# Refining a nanobody against a Parabacteroides nucleotidyltransferase family protein

The surface this nanobody covers combines helices, strands and loops, with hydrophobic side chains lying among charged ones. It belongs to a nucleotidyltransferase family protein from Parabacteroides. None of these binders has been made or tested, so all structures and binding effects are predictions.

Target sequence: MKSLQEIIEILRIYKQETSTKYGIRKLGIFGSVARGEQTPNSDLDIFVDIQVPNPYILGDIHDDLEERTGYKIDLLRLRDNLNSLLYKNIQKDGILV

Starting nanobody: QVQLVESGGGLVQPGGSLRLSCAASGSIPVPLEMGWYRQAPGEQRESVASMNRRGFAEYADSVKGRFTISRDNAKNTVALQMNSLKPEDTAVYYCHAFEISPSGEKDYWGQGTQVTVSS

Co-folded model of the target and the binder:
């Protein structure tokens, strides 16, 4: 099980390597891992803001992050009029990398 | 309404130090990121330093080792300690905060504070 600091570093490196390729403007975590409450079976909740919405890019990001982190990834694209509960959760415990 | 208020700018000699401070007026959740940007005449605004709410900092290469960012999440304040100042650090410095709310992404900007490094 990776620490929060290890996960943040993986994501920072990933963002640096791929932000131009995928148009990533923001990348961060939320949920139990962001709160330091992860278990070995926890999903890693990721939010991403990309310049041009594209489901193939989102799929690639999902698969890349699953490979690099070893967690099951729950990937959320930030967009206008997203469910307010999800935005509340990010506002409450989100960590931007 | 939320307002970022900078202080600490001024005129300083090369090699000198300044400390910039920024506080949010009003009640906001702890921003996901706070930081400093600067803009010199005729140039684009550039990021100088930023810190997420877990204390991870990033710096522009031109200021690494000379500038130190800090933040106080309880007060929603951010500060920039600027040491070994050079004439090329002359710019208007802007406080910035980023948050995510139920209505979407929100960026807050201060009005800017002038830093002038001149002999």
């Amino acid at each position: 099980m990776k620490s929060l600091q290890e996960i943040i570093e993986i994501l920072r490196i990933y963002k640096q390597e791929t932000s131009t390729k995928y148009g990533i403007r923001k990348l961060g975590i939320f949920g139990s891992v962001a709160r330091g409450e992860q278990t070995p079976n926890s999903d890693l909740d990721i939010f991403v803001d990309i310049q041009v919405p594209n489901p193939y890019i989102l799929g690639d990001i999902h698969d890349d992050l699953e490979e690099r982190t070893g967690y099951k990834i729950d990937l959320l694209r930030l967009r206008d009029n997203l469910n307010s509960l999800l935005y509340k959760n990010i506002q409450k415990d989100g960590i931007l990398v | 309404q939320v307002q970022l208020v900078e202080s600490g700018g001024g005129l300083v000699q090369p090699g000198g130090s300044l400390r910039l401070s920024c506080a949010a007026s009003g009640s906001i959740p702890v921003p996901l990121e706070m930081g400093w940007y600067r803009q010199a005449p005729g140039e684009q605004r550039e990021s100088v330093a930023s810190m997420n709410r877990r204390g991870f900092a990033e710096y522009a290469d031109s200021v690494k080792g000379r500038f130190t960012i800090s933040r106080d999440n309880a007060k929603n304040t951010v500060a920039l300690q600027m040491n070994s100042l050079k004439p090329e650090d002359t710019a208007v410095y802007y406080c910035h905060a980023f948050e995510i709310s139920p209505s979407g992404e929100k960026d807050y900007w201060g009005q800017g504070t002038q830093v002038t490094v001149s002999s």

Residues are numbered sequentially along each chain, without an antibody numbering scheme. Each trial modifies the binding loops (CDR1, CDR2 and CDR3) of the running best, initially the starting nanobody.

## Trial 1: phenylalanine 56 to tyrosine

Changing phenylalanine 56 to tyrosine in CDR2 is predicted to be deleterious. Phe56 rests against Gln5 and Ile8 on a target helix. With the added hydroxyl, the nanobody cannot be placed reliably, leaving the cause unclear.

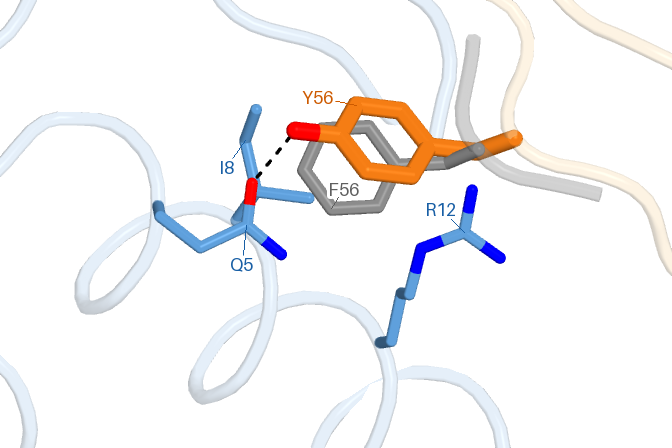
Phenylalanine 56 (old side chain, gray) to tyrosine (new, orange), with target Gln5, Ile8 and Arg12 in blue. Here and below, any dashes link polar atoms that lie close in one sampled model; the text counts only contacts that most of the models share.

## Trial 2: arginine 53 to isoleucine

With arginine 53 to isoleucine, also in CDR2, predicted affinity falls. Arg53 hydrogen-bonds to the target backbone at Ile90, Gln91 and Gly94. An isoleucine side chain cannot donate such bonds, which may explain why no convincing bound arrangement emerges.

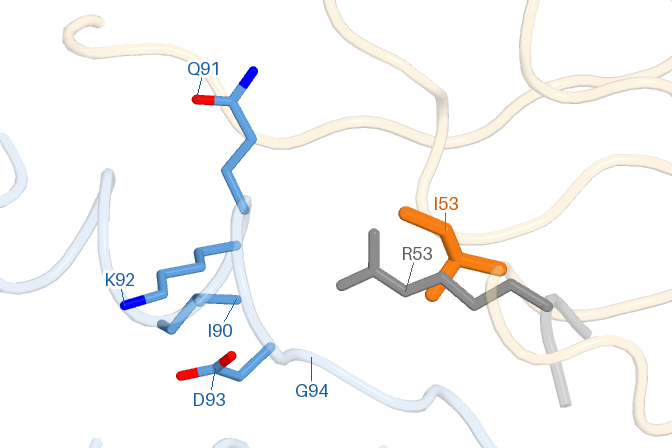
Arginine 53 to isoleucine, with target Ile90 through Gly94.

## Trial 3: glutamate 99 to aspartate and serine 103 to aspartate

Pairing glutamate 99 to aspartate with serine 103 to aspartate in CDR3 comes out ahead in the prediction, and both are carried forward. Glu99 only grazes target Gln91, whereas the shorter Asp99 hydrogen-bonds to it. Position 103 makes no lasting contact either way, and binder Leu32 leaves target Phe47. The new bond plausibly helps, but neither substitution is tried alone.

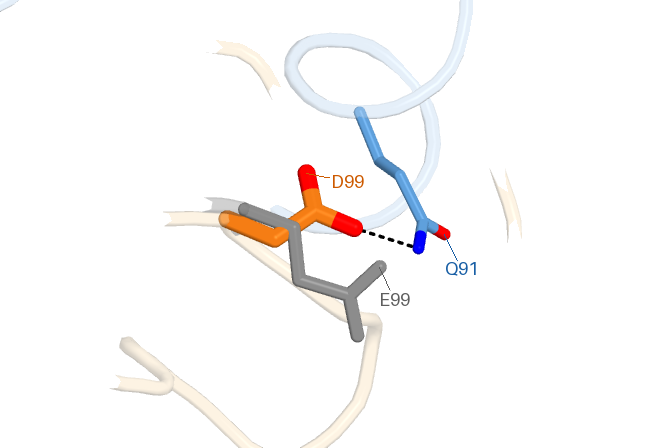
Glutamate 99 to aspartate, with target Gln91.

## Trial 4: leucine 32 to arginine

Predicted affinity falls sharply on changing leucine 32 to arginine in CDR1. Leu32 lies against target Leu96, while the variant has no dependable placement. A charge is probably hard to accommodate at this hydrophobic contact.

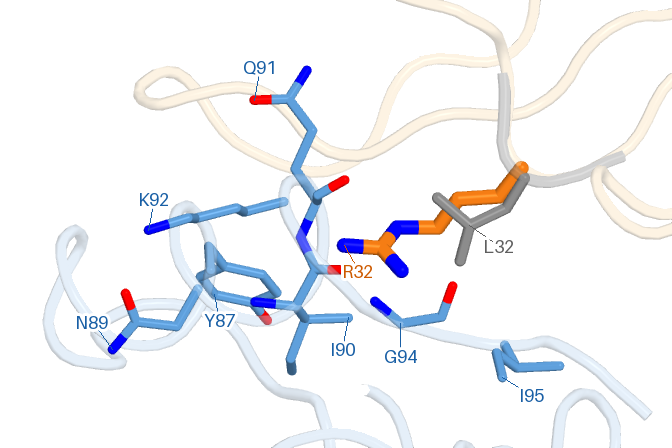
Leucine 32 to arginine, overlaid on the earlier pose, with target Ile90, Gln91 and Gly94.

## Trial 5: glutamate 58 to valine

Changing glutamate 58 to valine in CDR2 is predicted to be beneficial and gives a new running best. Glu58 forms a salt bridge with target Arg12, whereas Val58 meets target Ile8, a suitable partner for a nonpolar side chain.

The nanobody also shifts. Its Leu32 settles against target Ile90 and Gln91, Asn52 moves its hydrogen bond from the backbone of target Leu96 to that of Asp93, and Arg53 loses its bonds to target Gln91 and Gly94. The gain may reflect this whole rearrangement.

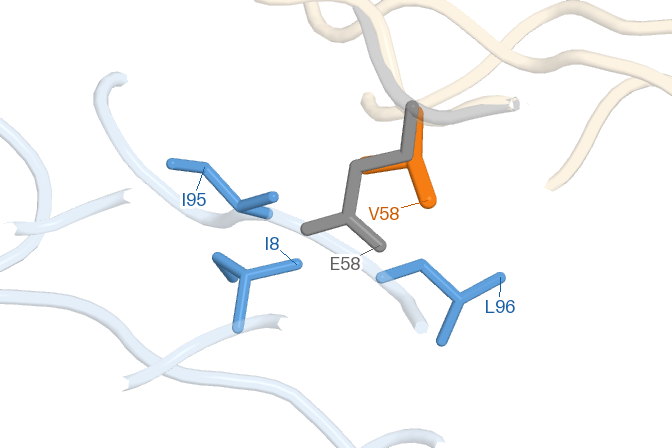
Glutamate 58 to valine, overlaid in the new pose, with target Ile8, Ile95 and Leu96.

## Trial 6: leucine 32 to lysine

The variant changing leucine 32 to lysine scores far below the running best. Leu32 now sits against target Ile90 and Gln91, and with lysine no reliable complex emerges. Together with the arginine result, this suggests that the site disfavors long, positively charged side chains.

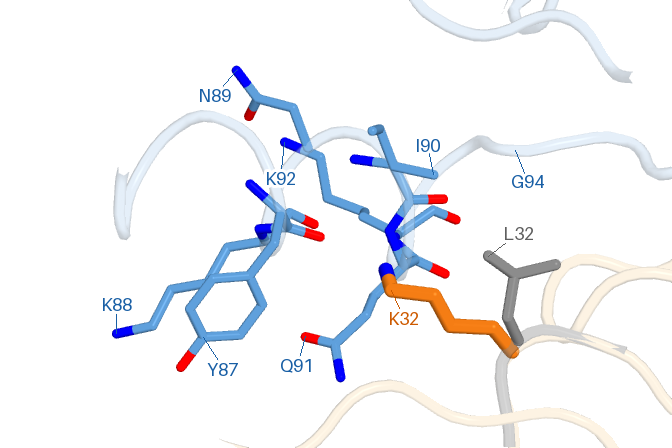
Leucine 32 to lysine, overlaid on the earlier pose, with target Ile90, Gln91 and Lys92.

## Trial 7: isoleucine 100 to leucine and glutamate 105 to histidine

Together, isoleucine 100 to leucine and glutamate 105 to histidine in CDR3 are predicted to be neutral, and neither is kept. Leu100 retains contact with target Tyr87 and Ile90 and a backbone hydrogen bond to Gln91, but trades packing against Gln91 for Leu78. His105 removes a negative charge near target Asp49, yet only brushes Asp49 and Leu78, where Glu105 rests. Gains and losses may cancel.

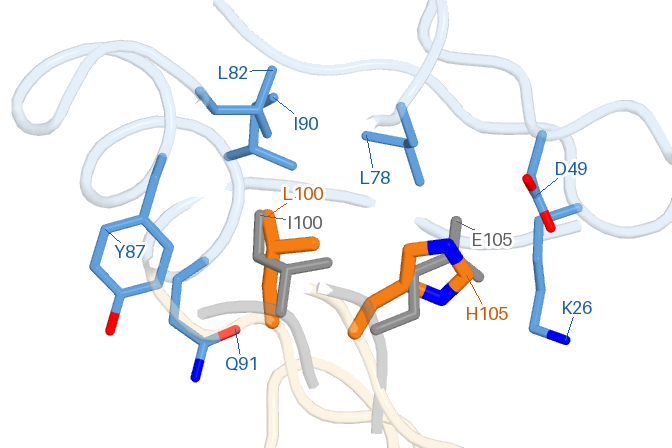
Isoleucine 100 to leucine and glutamate 105 to histidine, with target Asp49, Leu78, Tyr87 and Ile90.

## Trial 8: phenylalanine 56 to tyrosine

On the current running best, phenylalanine 56 to tyrosine comes out behind in the prediction. Phe56 nestles among target Leu4, Gln5, Ile8 and Ile95, but Tyr56 lies against Arg12 instead. Leaving that largely hydrophobic patch seems to outweigh a restored hydrogen bond from binder Arg53 to the backbone of target Gln91.

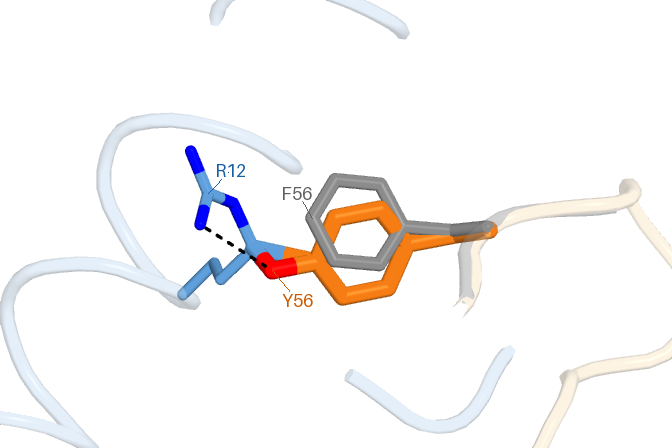
Phenylalanine 56 to tyrosine, overlaid in the new pose, with target Arg12.

## Trial 9: isoleucine 100 to valine

Shortening isoleucine 100 to valine makes predicted affinity fall steeply. Val100 still touches target Tyr87 and Ile90 and keeps its backbone bond to Gln91, but no longer packs against Gln91. The nanobody shifts, with Leu32 leaving target Ile90 and Gln91 and Asn52 returning to target Leu96. Leu100 also gives up the Gln91 packing, so reduced bulk is the likelier cause.

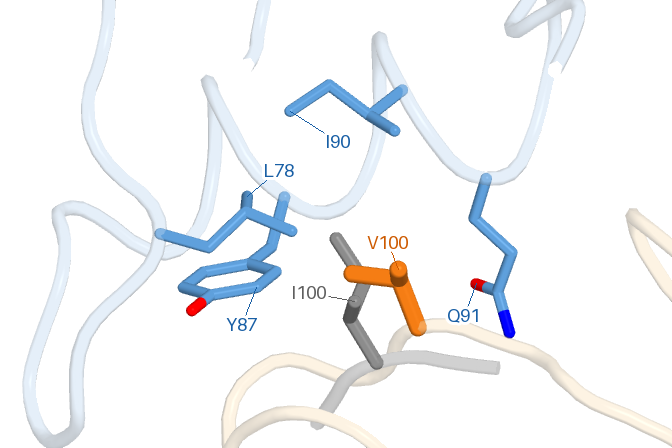
Isoleucine 100 to valine, with target Leu78, Tyr87, Ile90 and Gln91.

## Trial 10: glycine 104 to aspartate

In CDR3, glycine 104 to aspartate is predicted to be strongly deleterious. Gly104 skims target Asp80, while Asp104 finds no steady partner. Binder Asn52 loses its bond to target Asp93, and binder Glu105 its packing against Asp49. The loop may need glycine's flexibility, or Asp80 may repel the new charge.

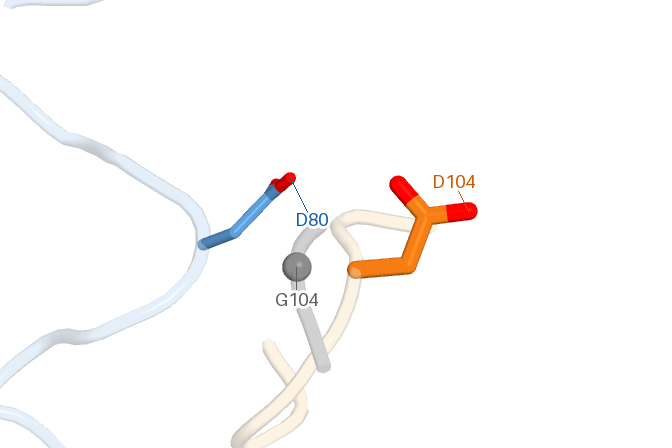
Glycine 104 to aspartate, with target Asp80.

## Trial 11: glutamate 105 to histidine

Alone, glutamate 105 to histidine comes out far behind in the prediction. His105 keeps contact with target Asp49 but loses Leu78. Binder Asn52 and Arg54 lose contacts with target Asp93, and framework Asp61 loses its salt bridge to target Arg12. In trial 7, Leu100 may have compensated by covering Leu78.

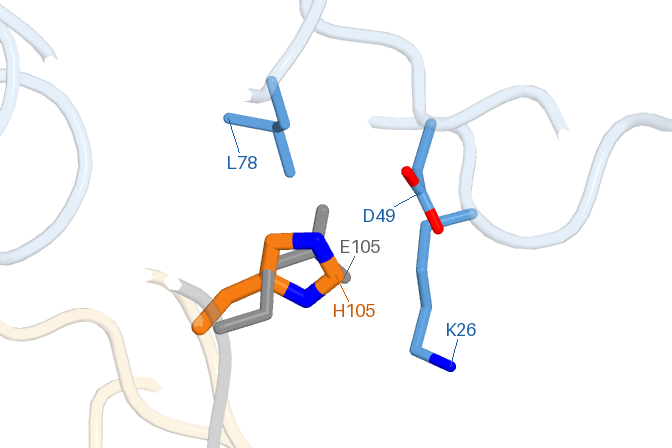
Glutamate 105 to histidine, with target Lys26, Asp49 and Leu78.

## Trial 12: glutamate 33 to threonine

Predicted affinity rises with glutamate 33 to threonine in CDR1, which joins the running best. Both residues lean on target Leu96, so the contacts do not explain the gain. A smaller, uncharged side chain may be easier to bury beside leucine.

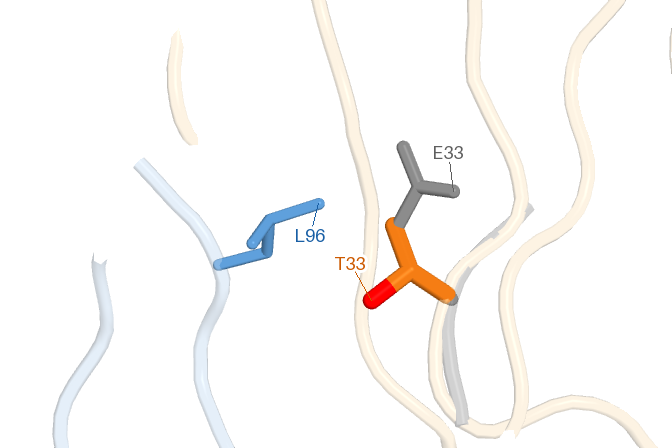
Glutamate 33 to threonine, with target Leu96.

## Trial 13: isoleucine 100 to leucine

By itself, isoleucine 100 to leucine scores about level with the running best, so Ile100 stays. Leucine again exchanges packing against target Gln91 for Leu78 and preserves the other contacts. Set beside valine, this suggests that size matters more here than branching.

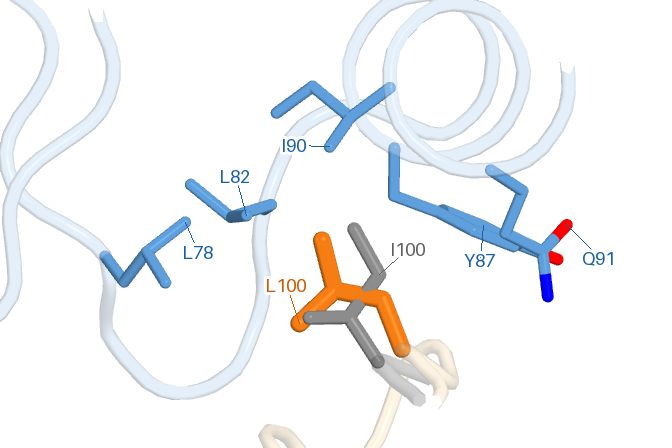
Isoleucine 100 to leucine, with target Leu78, Tyr87, Ile90 and Gln91.

## Trial 14: valine 30 to asparagine and glutamate 105 to phenylalanine

Combining valine 30 to asparagine with glutamate 105 to phenylalanine leaves predicted affinity about the same, and neither is adopted. Position 30 in CDR1 has no persistent contact in either form. Phe105 keeps the packing against target Asp49 and Leu78 but gives up the salt bridge Glu105 now makes with Lys26. Relief of repulsion from Asp49 may offset that loss.

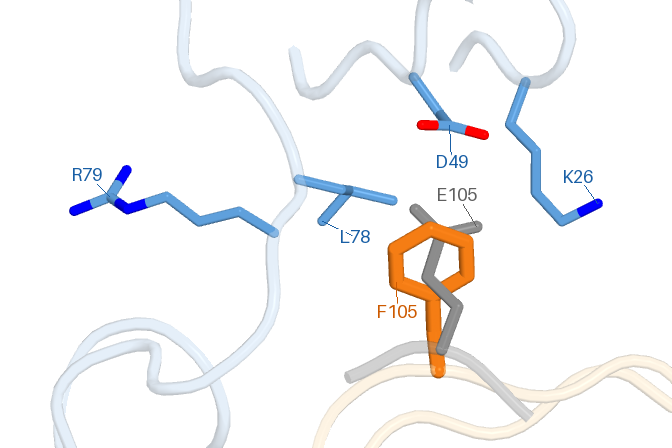
Glutamate 105 to phenylalanine, with target Lys26, Asp49 and Leu78.

## Trial 15: valine 58 to aspartate

Changing valine 58 to aspartate puts the variant far behind in the prediction. Val58 contacts target Ile8 and Arg12, while the variant cannot be positioned with confidence. Aspartate may bring charge close to Ile8 while lacking glutamate's reach toward Arg12.

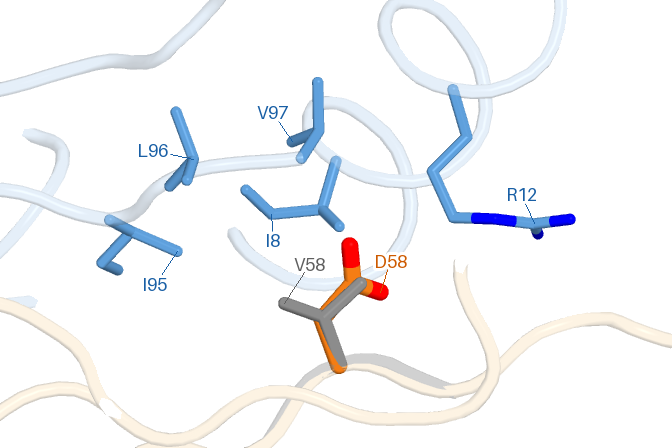
Valine 58 to aspartate, overlaid on the earlier pose, with target Ile8 and Arg12.

## Trial 16: phenylalanine 56 to tyrosine

With binder Thr33 in place, phenylalanine 56 to tyrosine is predicted to be neutral and is not kept. This time both rings sit against target Leu4, Ile8 and Ile95. Tyrosine appears tolerable when the rest of the design lets it stay on this patch.

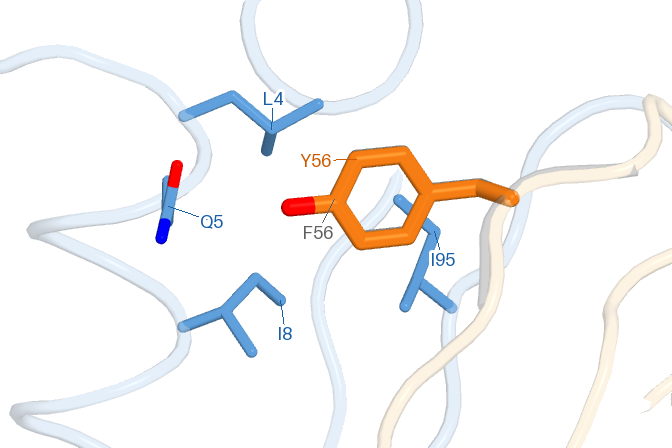
Phenylalanine 56 to tyrosine, with target Leu4, Gln5, Ile8 and Ile95.

## Trial 17: proline 29 to serine and phenylalanine 56 to tyrosine

Proline 29 to serine plus phenylalanine 56 to tyrosine scores roughly even with the running best, which stands. Neither residue at position 29 in CDR1 engages the target steadily, and Tyr56 preserves the contacts with target Leu4, Ile8 and Ile95.

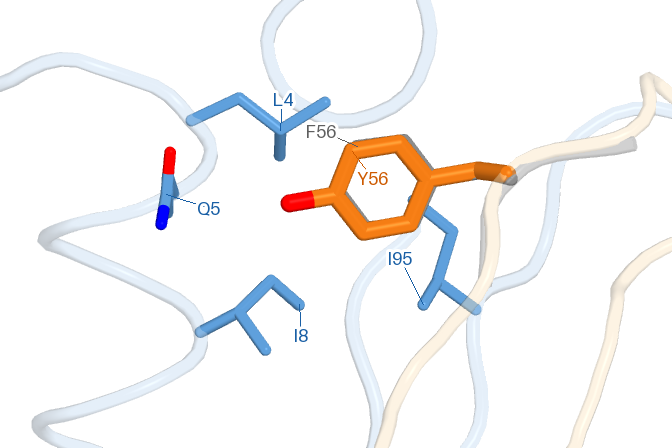
Phenylalanine 56 to tyrosine, beside target Leu4, Ile8 and Ile95.

## What the predictions favor

The best design carries glutamate 33 to threonine, glutamate 58 to valine, glutamate 99 to aspartate and serine 103 to aspartate. It scores far above the starting nanobody, and its interface is predicted with confidence.

Final nanobody: QVQLVESGGGLVQPGGSLRLSCAASGSIPVPLTMGWYRQAPGEQRESVASMNRRGFAVYADSVKGRFTISRDNAKNTVALQMNSLKPEDTAVYYCHAFDISPDGEKDYWGQGTQVTVSS

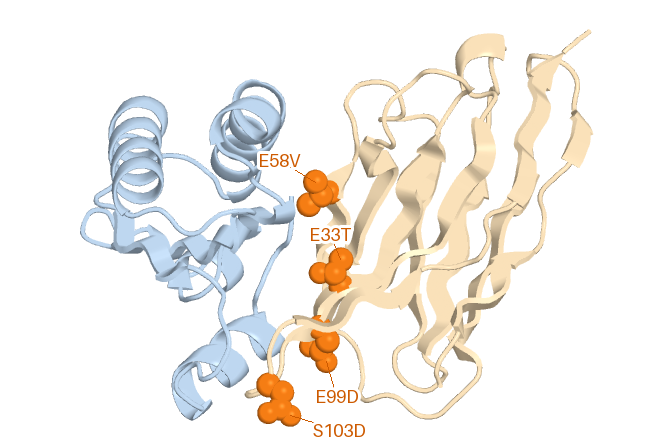
The final complex, with the target pale blue, the binder pale orange and side chains that differ from the start as orange spheres.

The predictions favor hydrophobic anchors from each binder loop: Leu32 against target Ile90 and Gln91, Phe56 against Leu4, Ile8 and Ile95, and isoleucine or leucine at 100 against Tyr87 and Ile90. Small, uncharged residues are preferred to glutamate at binder positions 33 and 58, beside target Leu96 and Ile8 respectively. Binder position 105 seems to need a side chain that reaches target Leu78, unless position 100 covers it.

Polar contacts complete the modelled interface. Binder Asp99 and the backbone of Ile100 hydrogen-bond to target Gln91, binder Asn52 bonds to the target backbone at Asp93 and Gly94, and salt bridges engage target Glu9, Arg12, Lys26 and Asp93.

On the binder, the predictions argue against positive charge at 32, isoleucine in place of Arg53, aspartate at 58 or 104, valine at 100, and histidine alone at 105. Tyrosine at 56 at best matches phenylalanine.